Student: The target is a predicted phage recombinase of the RecA/RadA family, from Pseudomonas.

Target sequence: MATNYIEDGESLTLIAPAGGVVSGVPLAINTLMVVPLTTAAEGETFAGKPNGVWKLGCTAGLKAGVKVSLKAGALVADGTASSVPFGKLTADEAGGYAPALLIQQ

Starting binder: SRRRRRRILRALEKLLEIVRGKYDNVYDYVEWFYDLVEEGIATPAIIRNARRILRAFYRMVDREVKRRIAELIRALA

Predicted starting complex, target first:
């Protein structure tokens, strides 16, 4: 076993920024996009997923397979100003929500 | 409810003003929610989810921001 191995990377142990993190609400740590599994206050550790399919708020009309970005915890068309790449939709937006596969850029 | 929408937008503006540069994740969420409300496309599901997220933020911010979040939650009721 390599002596520099830490963990499988399926779930990350991270530190919550100012304002904390909310379970299921994605955030970017610089370019690392994660979805918290737990709610945690600033300075507390939390478990964050760097992958997976997540049901998130989504702008109307986006279709399965399109590239999406995150703006304020919701999915928007890729290239939207002040957004961070998230991944791709796995199904069409419906009722203001869509499932999205988190794909690190 | 145009009157309710205006009340919500005013509460959102007050919250944005005090979290800017202080709580970036709160600011980003509230700014996006403001845009949805202003455009008239904040669905009941989006509003219900916003209340849940705002209540979580409420527990994690300072006293002045807590008051503004509480005001916003009341406006969303």
């Amino acid at each position: 076993m390599a002596t520099n191995y830490i963990e499988d990377g399926e779930s990350l142990t991270l530190i919550a920024p100012a304002g904390g993190v909310v379970s299921g609400v994605p955030l970017a740590i610089n370019t690392l996009m994660v979805v918290p599994l737990t709610t945690a206050a600033e300075g507390e550790t939390f478990a964050g997923k760097p992958n997976g399919v997540w049901k998130l708020g989504c702008t109307a009309g986006l279709k399965a397979g399109v590239k999406v970005s995150l703006k304020a915890g919701a999915l928007v068309a890729d290239g939207t100003a002040s957004s961070v790449p998230f991944g791709k939709l796995t199904a069409d937006e419906a009722g203001g929500y869509a499932p999205a596969l988190l794909i690190q850029q | 409810s145009r009157r309710r929408r205006r009340r919500i937008l005013r509460a959102l503006e007050k919250l944005l003003e005090i979290v800017r540069g202080k709580y970036d994740n709160v600011y980003d969420y509230v700014e996006w929610f403001y845009d949805l409300v202003e455009e008239g496309i904040a669905t009941p599901a989006i509003i219900r989810n916003a209340r849940r997220i705002l209540r979580a933020f409420y527990r994690m911010v300072d006293r002045e921001v807590k008051r503004r979040i509480a005001e916003l939650i009341r406006a969303l009721a």

All structures and binding effects discussed here are computed predictions, not measurements.

What happens with K22→W and R52→S together in the binder?

Tutor: The calculation disfavors the pair. In the parent, meaning the best design so far, K22 grazes target A18, and R52 grazes target V22 and S23. The mutant has no reliable placement, and neither mutation can be blamed alone.

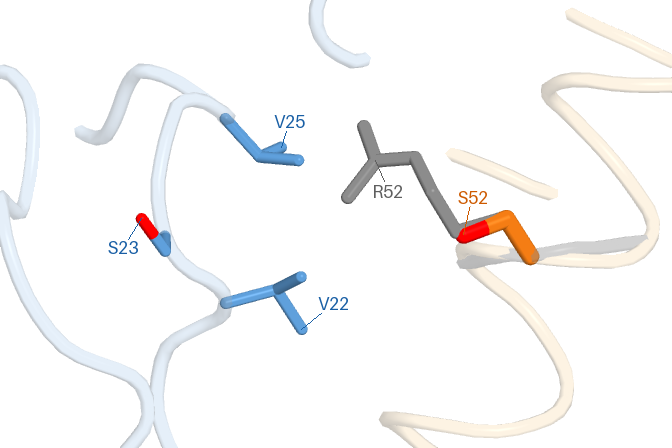
Binder R52→S on the parent's pose near target V22, S23 and V25, with the old side chain gray, the new orange and the target's residues blue. These views use one predicted model apiece and draw its polar contacts as dashes; only those that persist from model to model count as bonds in the text.

Student: What about F57→M?

Tutor: It is disfavored. The binder's F57 rests against target V22, and with methionine the pose is uncertain. A flexible chain may cover that valine less well than a broad ring.

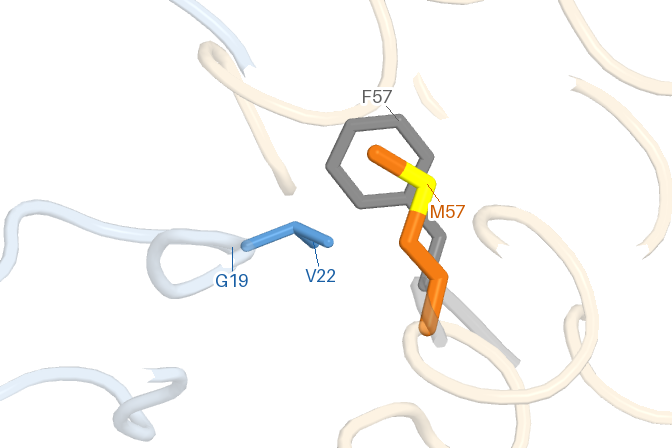
Binder F57→M beside target G19 and V22.

Student: And N49→M?

Tutor: This mutant is also disfavored. N49 only brushes target Y97, and methionine's position cannot be trusted, so the contacts leave the result unexplained.

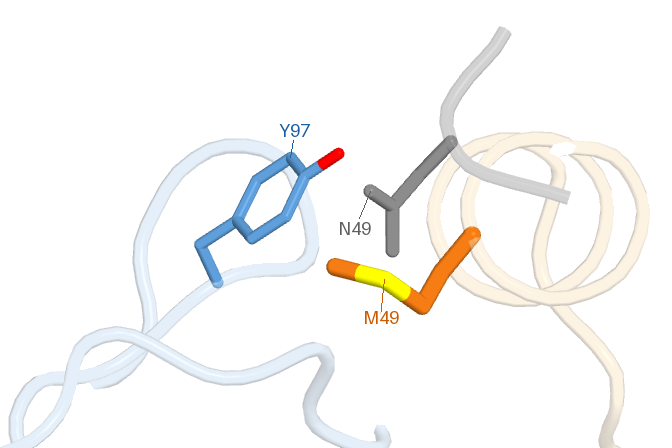
Binder N49→M beside target Y97.

Student: How does V30→L fare?

Tutor: The calculation has no real preference, so the parent stays. Neither side chain, at this spot in the binder's second helix, keeps a contact with the target.

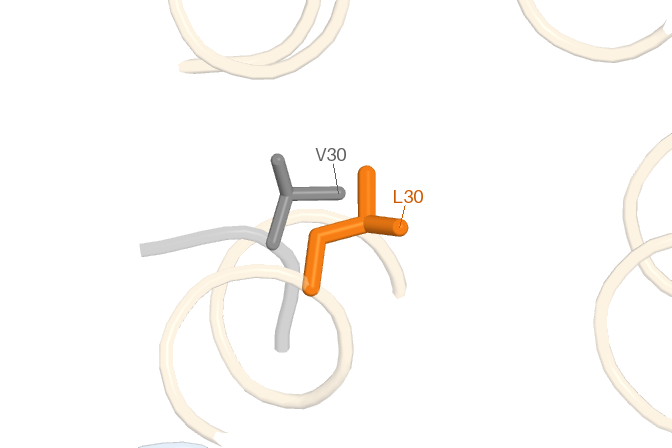
Binder V30→L, with no target residue close enough to draw.

Student: What does W32→L do in that helix?

Tutor: It comes out about even and is not kept. Tryptophan lies against target A72 and A74, while leucine meets target K71, A72 and S82. The large ring therefore seems replaceable.

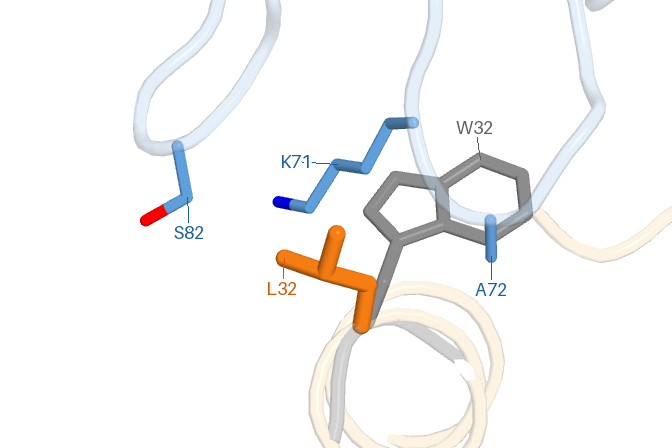
Binder W32→L near target K71, A72 and S82, with the parent laid onto the new pose.

Student: Suppose Y23→F comes with I46→N?

Tutor: Together they are disfavored, with no dependable pose. In the parent, loop residue Y23 covers target A18 and G19, and I46 in the third helix skims target Y97. One mutation removes a hydroxyl and the other makes a nonpolar site polar; either could matter.

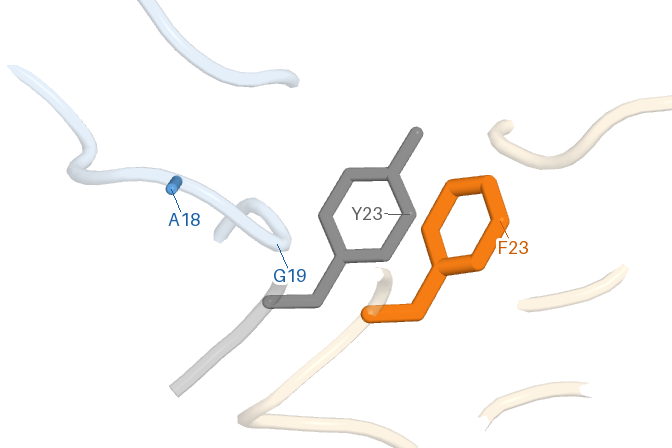
Binder Y23→F beside target A18 and G19.

Student: How about A56→V with R63→D?

Tutor: The calculation disfavors them. A56 sits against target V22, while R63, in the fourth helix, has no lasting target contact. Valine might crowd a close fit, or the charge reversal might hurt, but the mutant's placement is too uncertain to say.

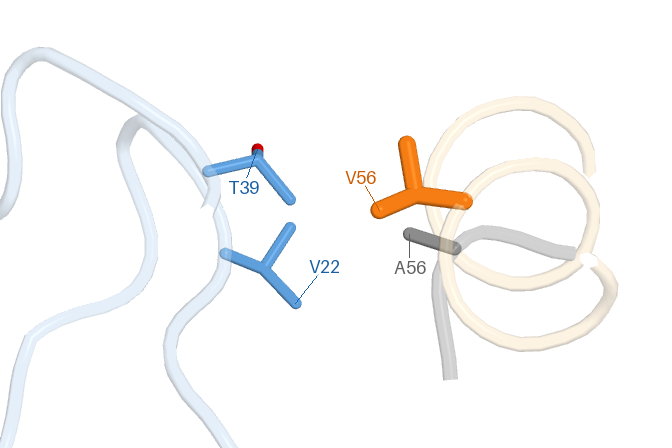
Binder A56→V beside target V22 and T39.

Student: And M60→F?

Tutor: That is disfavored. M60 reaches from the third helix to target G20, T39 and A41. No clear pose emerges with phenylalanine, whose rigid ring may be unable to follow this loop surface as methionine does.

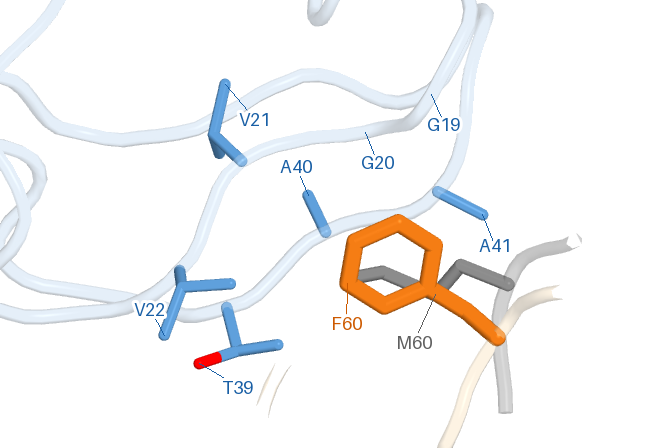
Binder M60→F among target G19 to V22 and T39 to A41.

Student: What comes of Y29→M plus W32→V?

Tutor: The combination is disfavored, so the starting design remains the parent. There, Y29 lightly touches target A72, and W32 leans on target A72 and A74. The mutant cannot be placed with confidence. Losing two rings may remove too much surface, and valine is a poor helix former, but these effects are not separated.

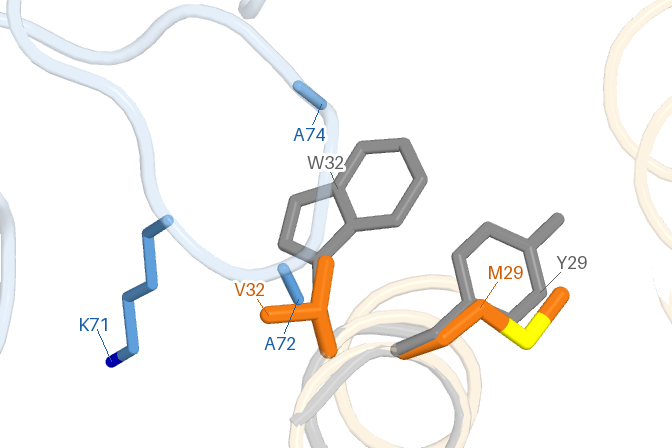
Binder W32→V and Y29→M on the parent's pose, near target K71, A72 and A74.

Student: What about V30→A plus W32→Q?

Tutor: The calculation strongly favors this mutant, and it becomes the parent. Binder position 30 still has no steady target contact. Q32 gives up tryptophan's contact with target A74, lies against target K71 and A72, and hydrogen-bonds to the A72 backbone. Elsewhere, binder N25 gains contact with target P17 and a backbone-to-backbone hydrogen bond with target A18, while binder V26 settles against target G19.

Glutamine's amide plausibly suits a loop with exposed backbone, and alanine may steady the helix. Since they arrive together, neither gets sole credit.

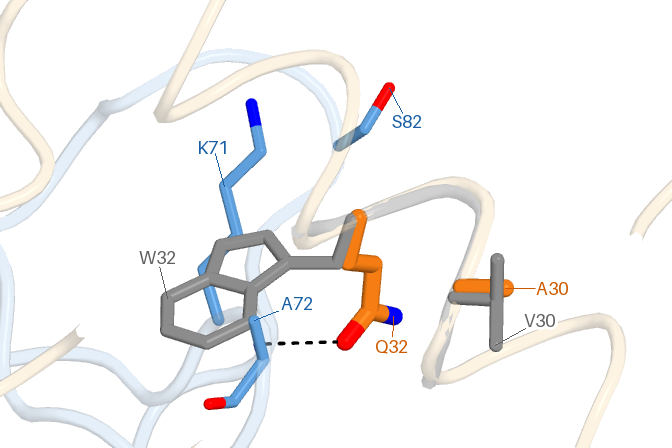
Binder W32→Q and V30→A near target K71, A72 and S82, with the previous parent laid onto the new pose.

Student: From that parent, what do F33→W and A56→W do?

Tutor: They are strongly disfavored. F33 contacts target A72, and A56 contacts target V22, but the mutant has no trustworthy pose. Crowding is a reasonable guess, since both mutations add bulk where the surfaces already meet.

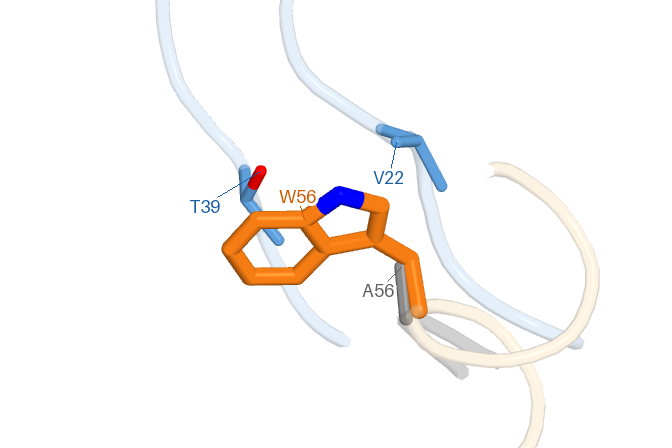
Binder A56→W beside target V22 and T39.

Student: And M60→W alone?

Tutor: The calculation disfavors it heavily. Methionine's contacts with target G20, T39 and A41 give way to a glancing touch on G19. Binder Y23 loses target G19, and binder N25 loses target P17 and its backbone pairing with A18. N25 finds other contacts with A18, including a hydrogen bond, and binder T43 reaches target T59, apparently without compensating. As with phenylalanine, an aromatic ring seems the wrong shape here.

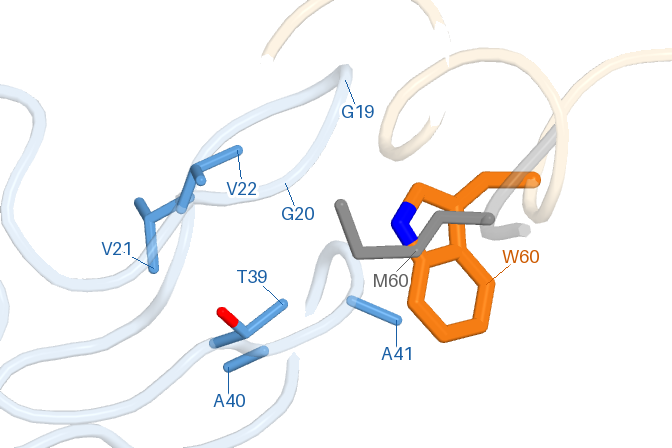
Binder M60→W among target G19 to V22 and T39 to A41.

Student: What happens with I46→T?

Tutor: It is disfavored by a wide margin. In this parent I46 rests on target A74, whereas the smaller, more polar threonine holds no contact. Binder Q32 gains a hydrogen bond to the backbone of target S82, but binder N25 and V26 lose their contacts with target P17, A18 and G19. Isoleucine may help seat the whole binder.

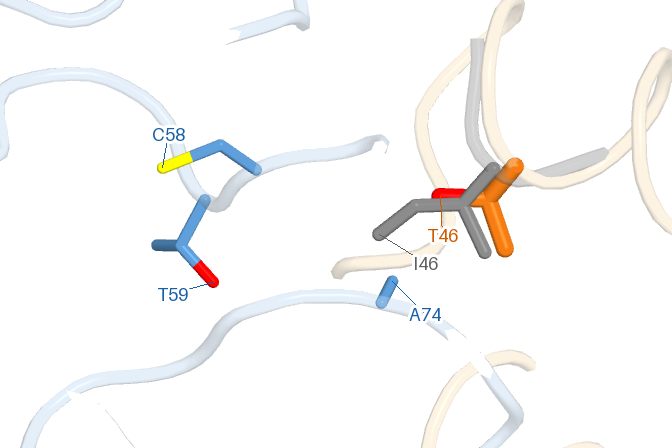
Binder I46→T near target C58, T59 and A74.

Student: And I41→N?

Tutor: It is neither favored nor disfavored, and the parent stays. This binder loop position loses its contact with target T59, and binder L36 loses target A72, suggesting that both contacts are dispensable.

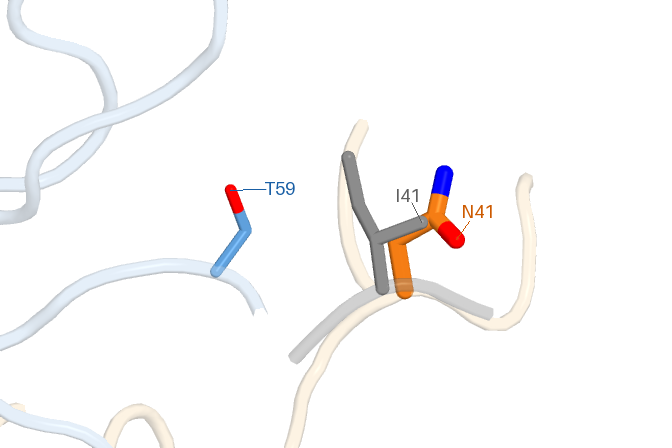
Binder I41→N beside target T59.

Student: What if D35→N accompanies M60→W?

Tutor: That mutant is strongly disfavored. D35 forms a salt bridge with target K71, which neutral asparagine hardly reaches. W60 lies on target G19 in place of methionine's partners. Binder Y23 and V26 lose G19, and binder N25 trades its backbone pairing with target A18 for other contacts there, while binder R48 gains a hydrogen bond to target Y97. M60→W is heavily disfavored by itself, so the cost of losing the salt bridge is unknown.

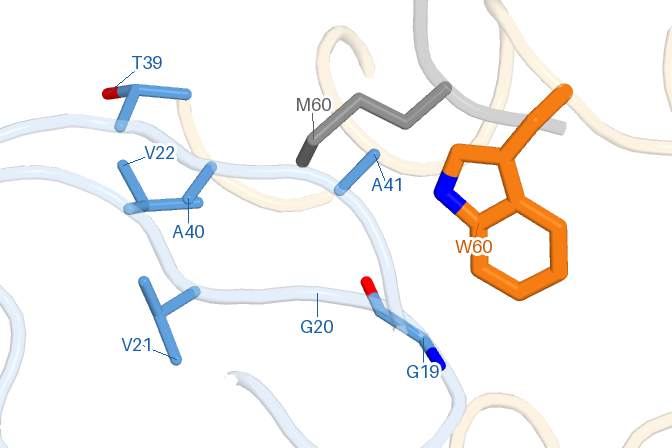
Binder M60→W with target G19 to V22 and T39 to A41.

Student: How does A45→N fare?

Tutor: The calculation strongly disfavors it. A45, in the third helix, nestles against target G96 and Y97. Asparagine keeps Y97 and hydrogen-bonds to the backbone of target G95, but loses G96. The new bond may not repay the cost of stripping water from an amide.

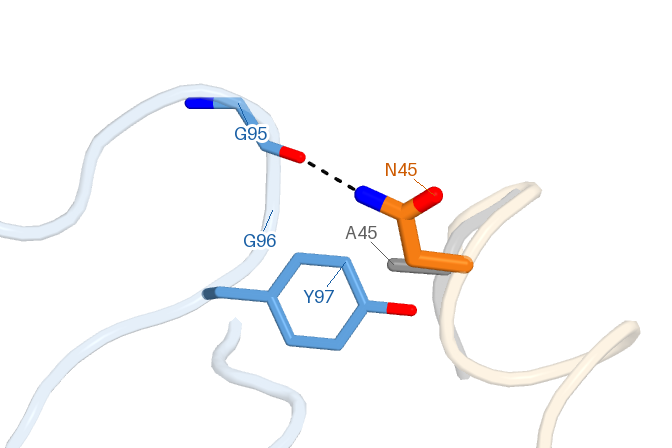
Binder A45→N beside target G95, G96 and Y97.

Student: What about E39→L?

Tutor: It is favored and joins the parent. E39, in the second helix, forms a salt bridge with target K71, whereas leucine has no persistent target contact. The contacts do not explain the gain, though leucine might help the binder's own helix.

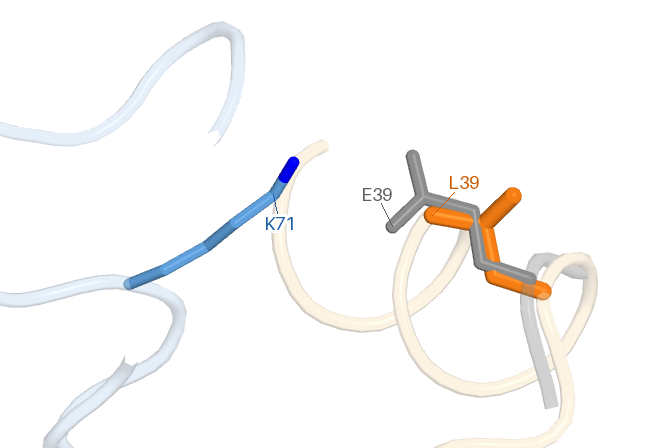
Binder E39→L beside target K71.

Student: And L36→I?

Tutor: This mutation is disfavored. Both side chains lie against target K71, so the contacts offer no clear reason. Isoleucine branches nearer the backbone, which may suit the second helix less well.

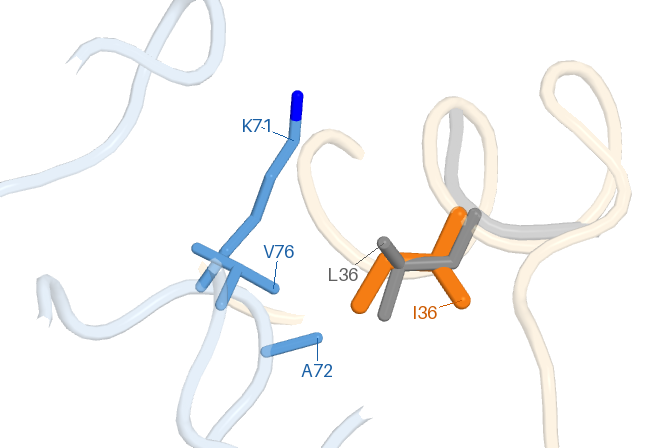
Binder L36→I near target K71, A72 and V76.

Student: What does A45→V do?

Tutor: The calculation favors it, and it is carried forward. Valine keeps alanine's contacts with target G96 and Y97. Its extra nonpolar surface may fit more snugly against the glycine and the tyrosine ring, without asparagine's need for polar partners.

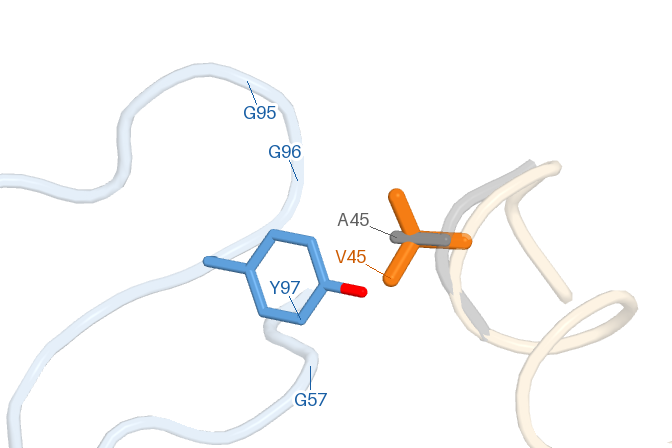
Binder A45→V near target G57, G95, G96 and Y97.

Student: Which design is best overall?

Tutor: The one carrying V30→A, W32→Q, E39→L and A45→V. It is strongly favored over the start, and its interface is predicted with confidence.

Final binder: SRRRRRRILRALEKLLEIVRGKYDNVYDYAEQFYDLVELGIATPVIIRNARRILRAFYRMVDREVKRRIAELIRALA

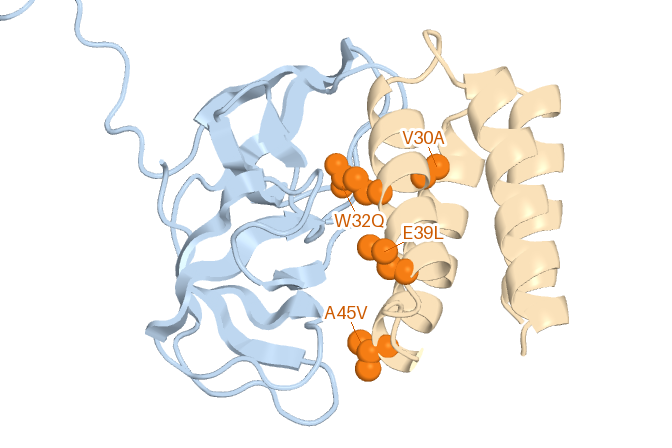
The final complex, with the target pale blue, the binder pale orange and side chains that differ from the start as orange spheres.

Student: So what does this target want from a binder?

Tutor: The predictions favor close nonpolar contact alongside hydrogen bonds to the backbone of the target's loops. Binder residues 23 to 26 follow target P17 to G20, with D24 and N25 supplying those bonds. At target K71 and A72, the favored binder offers Q32, introduced together with A30, supported by aromatic Y29 and F33, acidic D35 and leucine at 36. Leucine is preferred at binder 39, even at the cost of a salt bridge.

Along the binder's third helix, they favor valine at 45 against target G96 and Y97, isoleucine at 46 against target A74, alanine at 56 and phenylalanine at 57 against target V22, and flexible methionine at 60 against target G20, T39 and A41. Binder R48 and I53 also meet target Y97 and V25 respectively, though no mutant tests them.

The predictions argue against aromatic rings at binder 60, polar replacements at 45 or 46, methionine at 49 or 57 and isoleucine at 36. Extra bulk at 56 is also suspect, although that evidence comes only from paired mutations.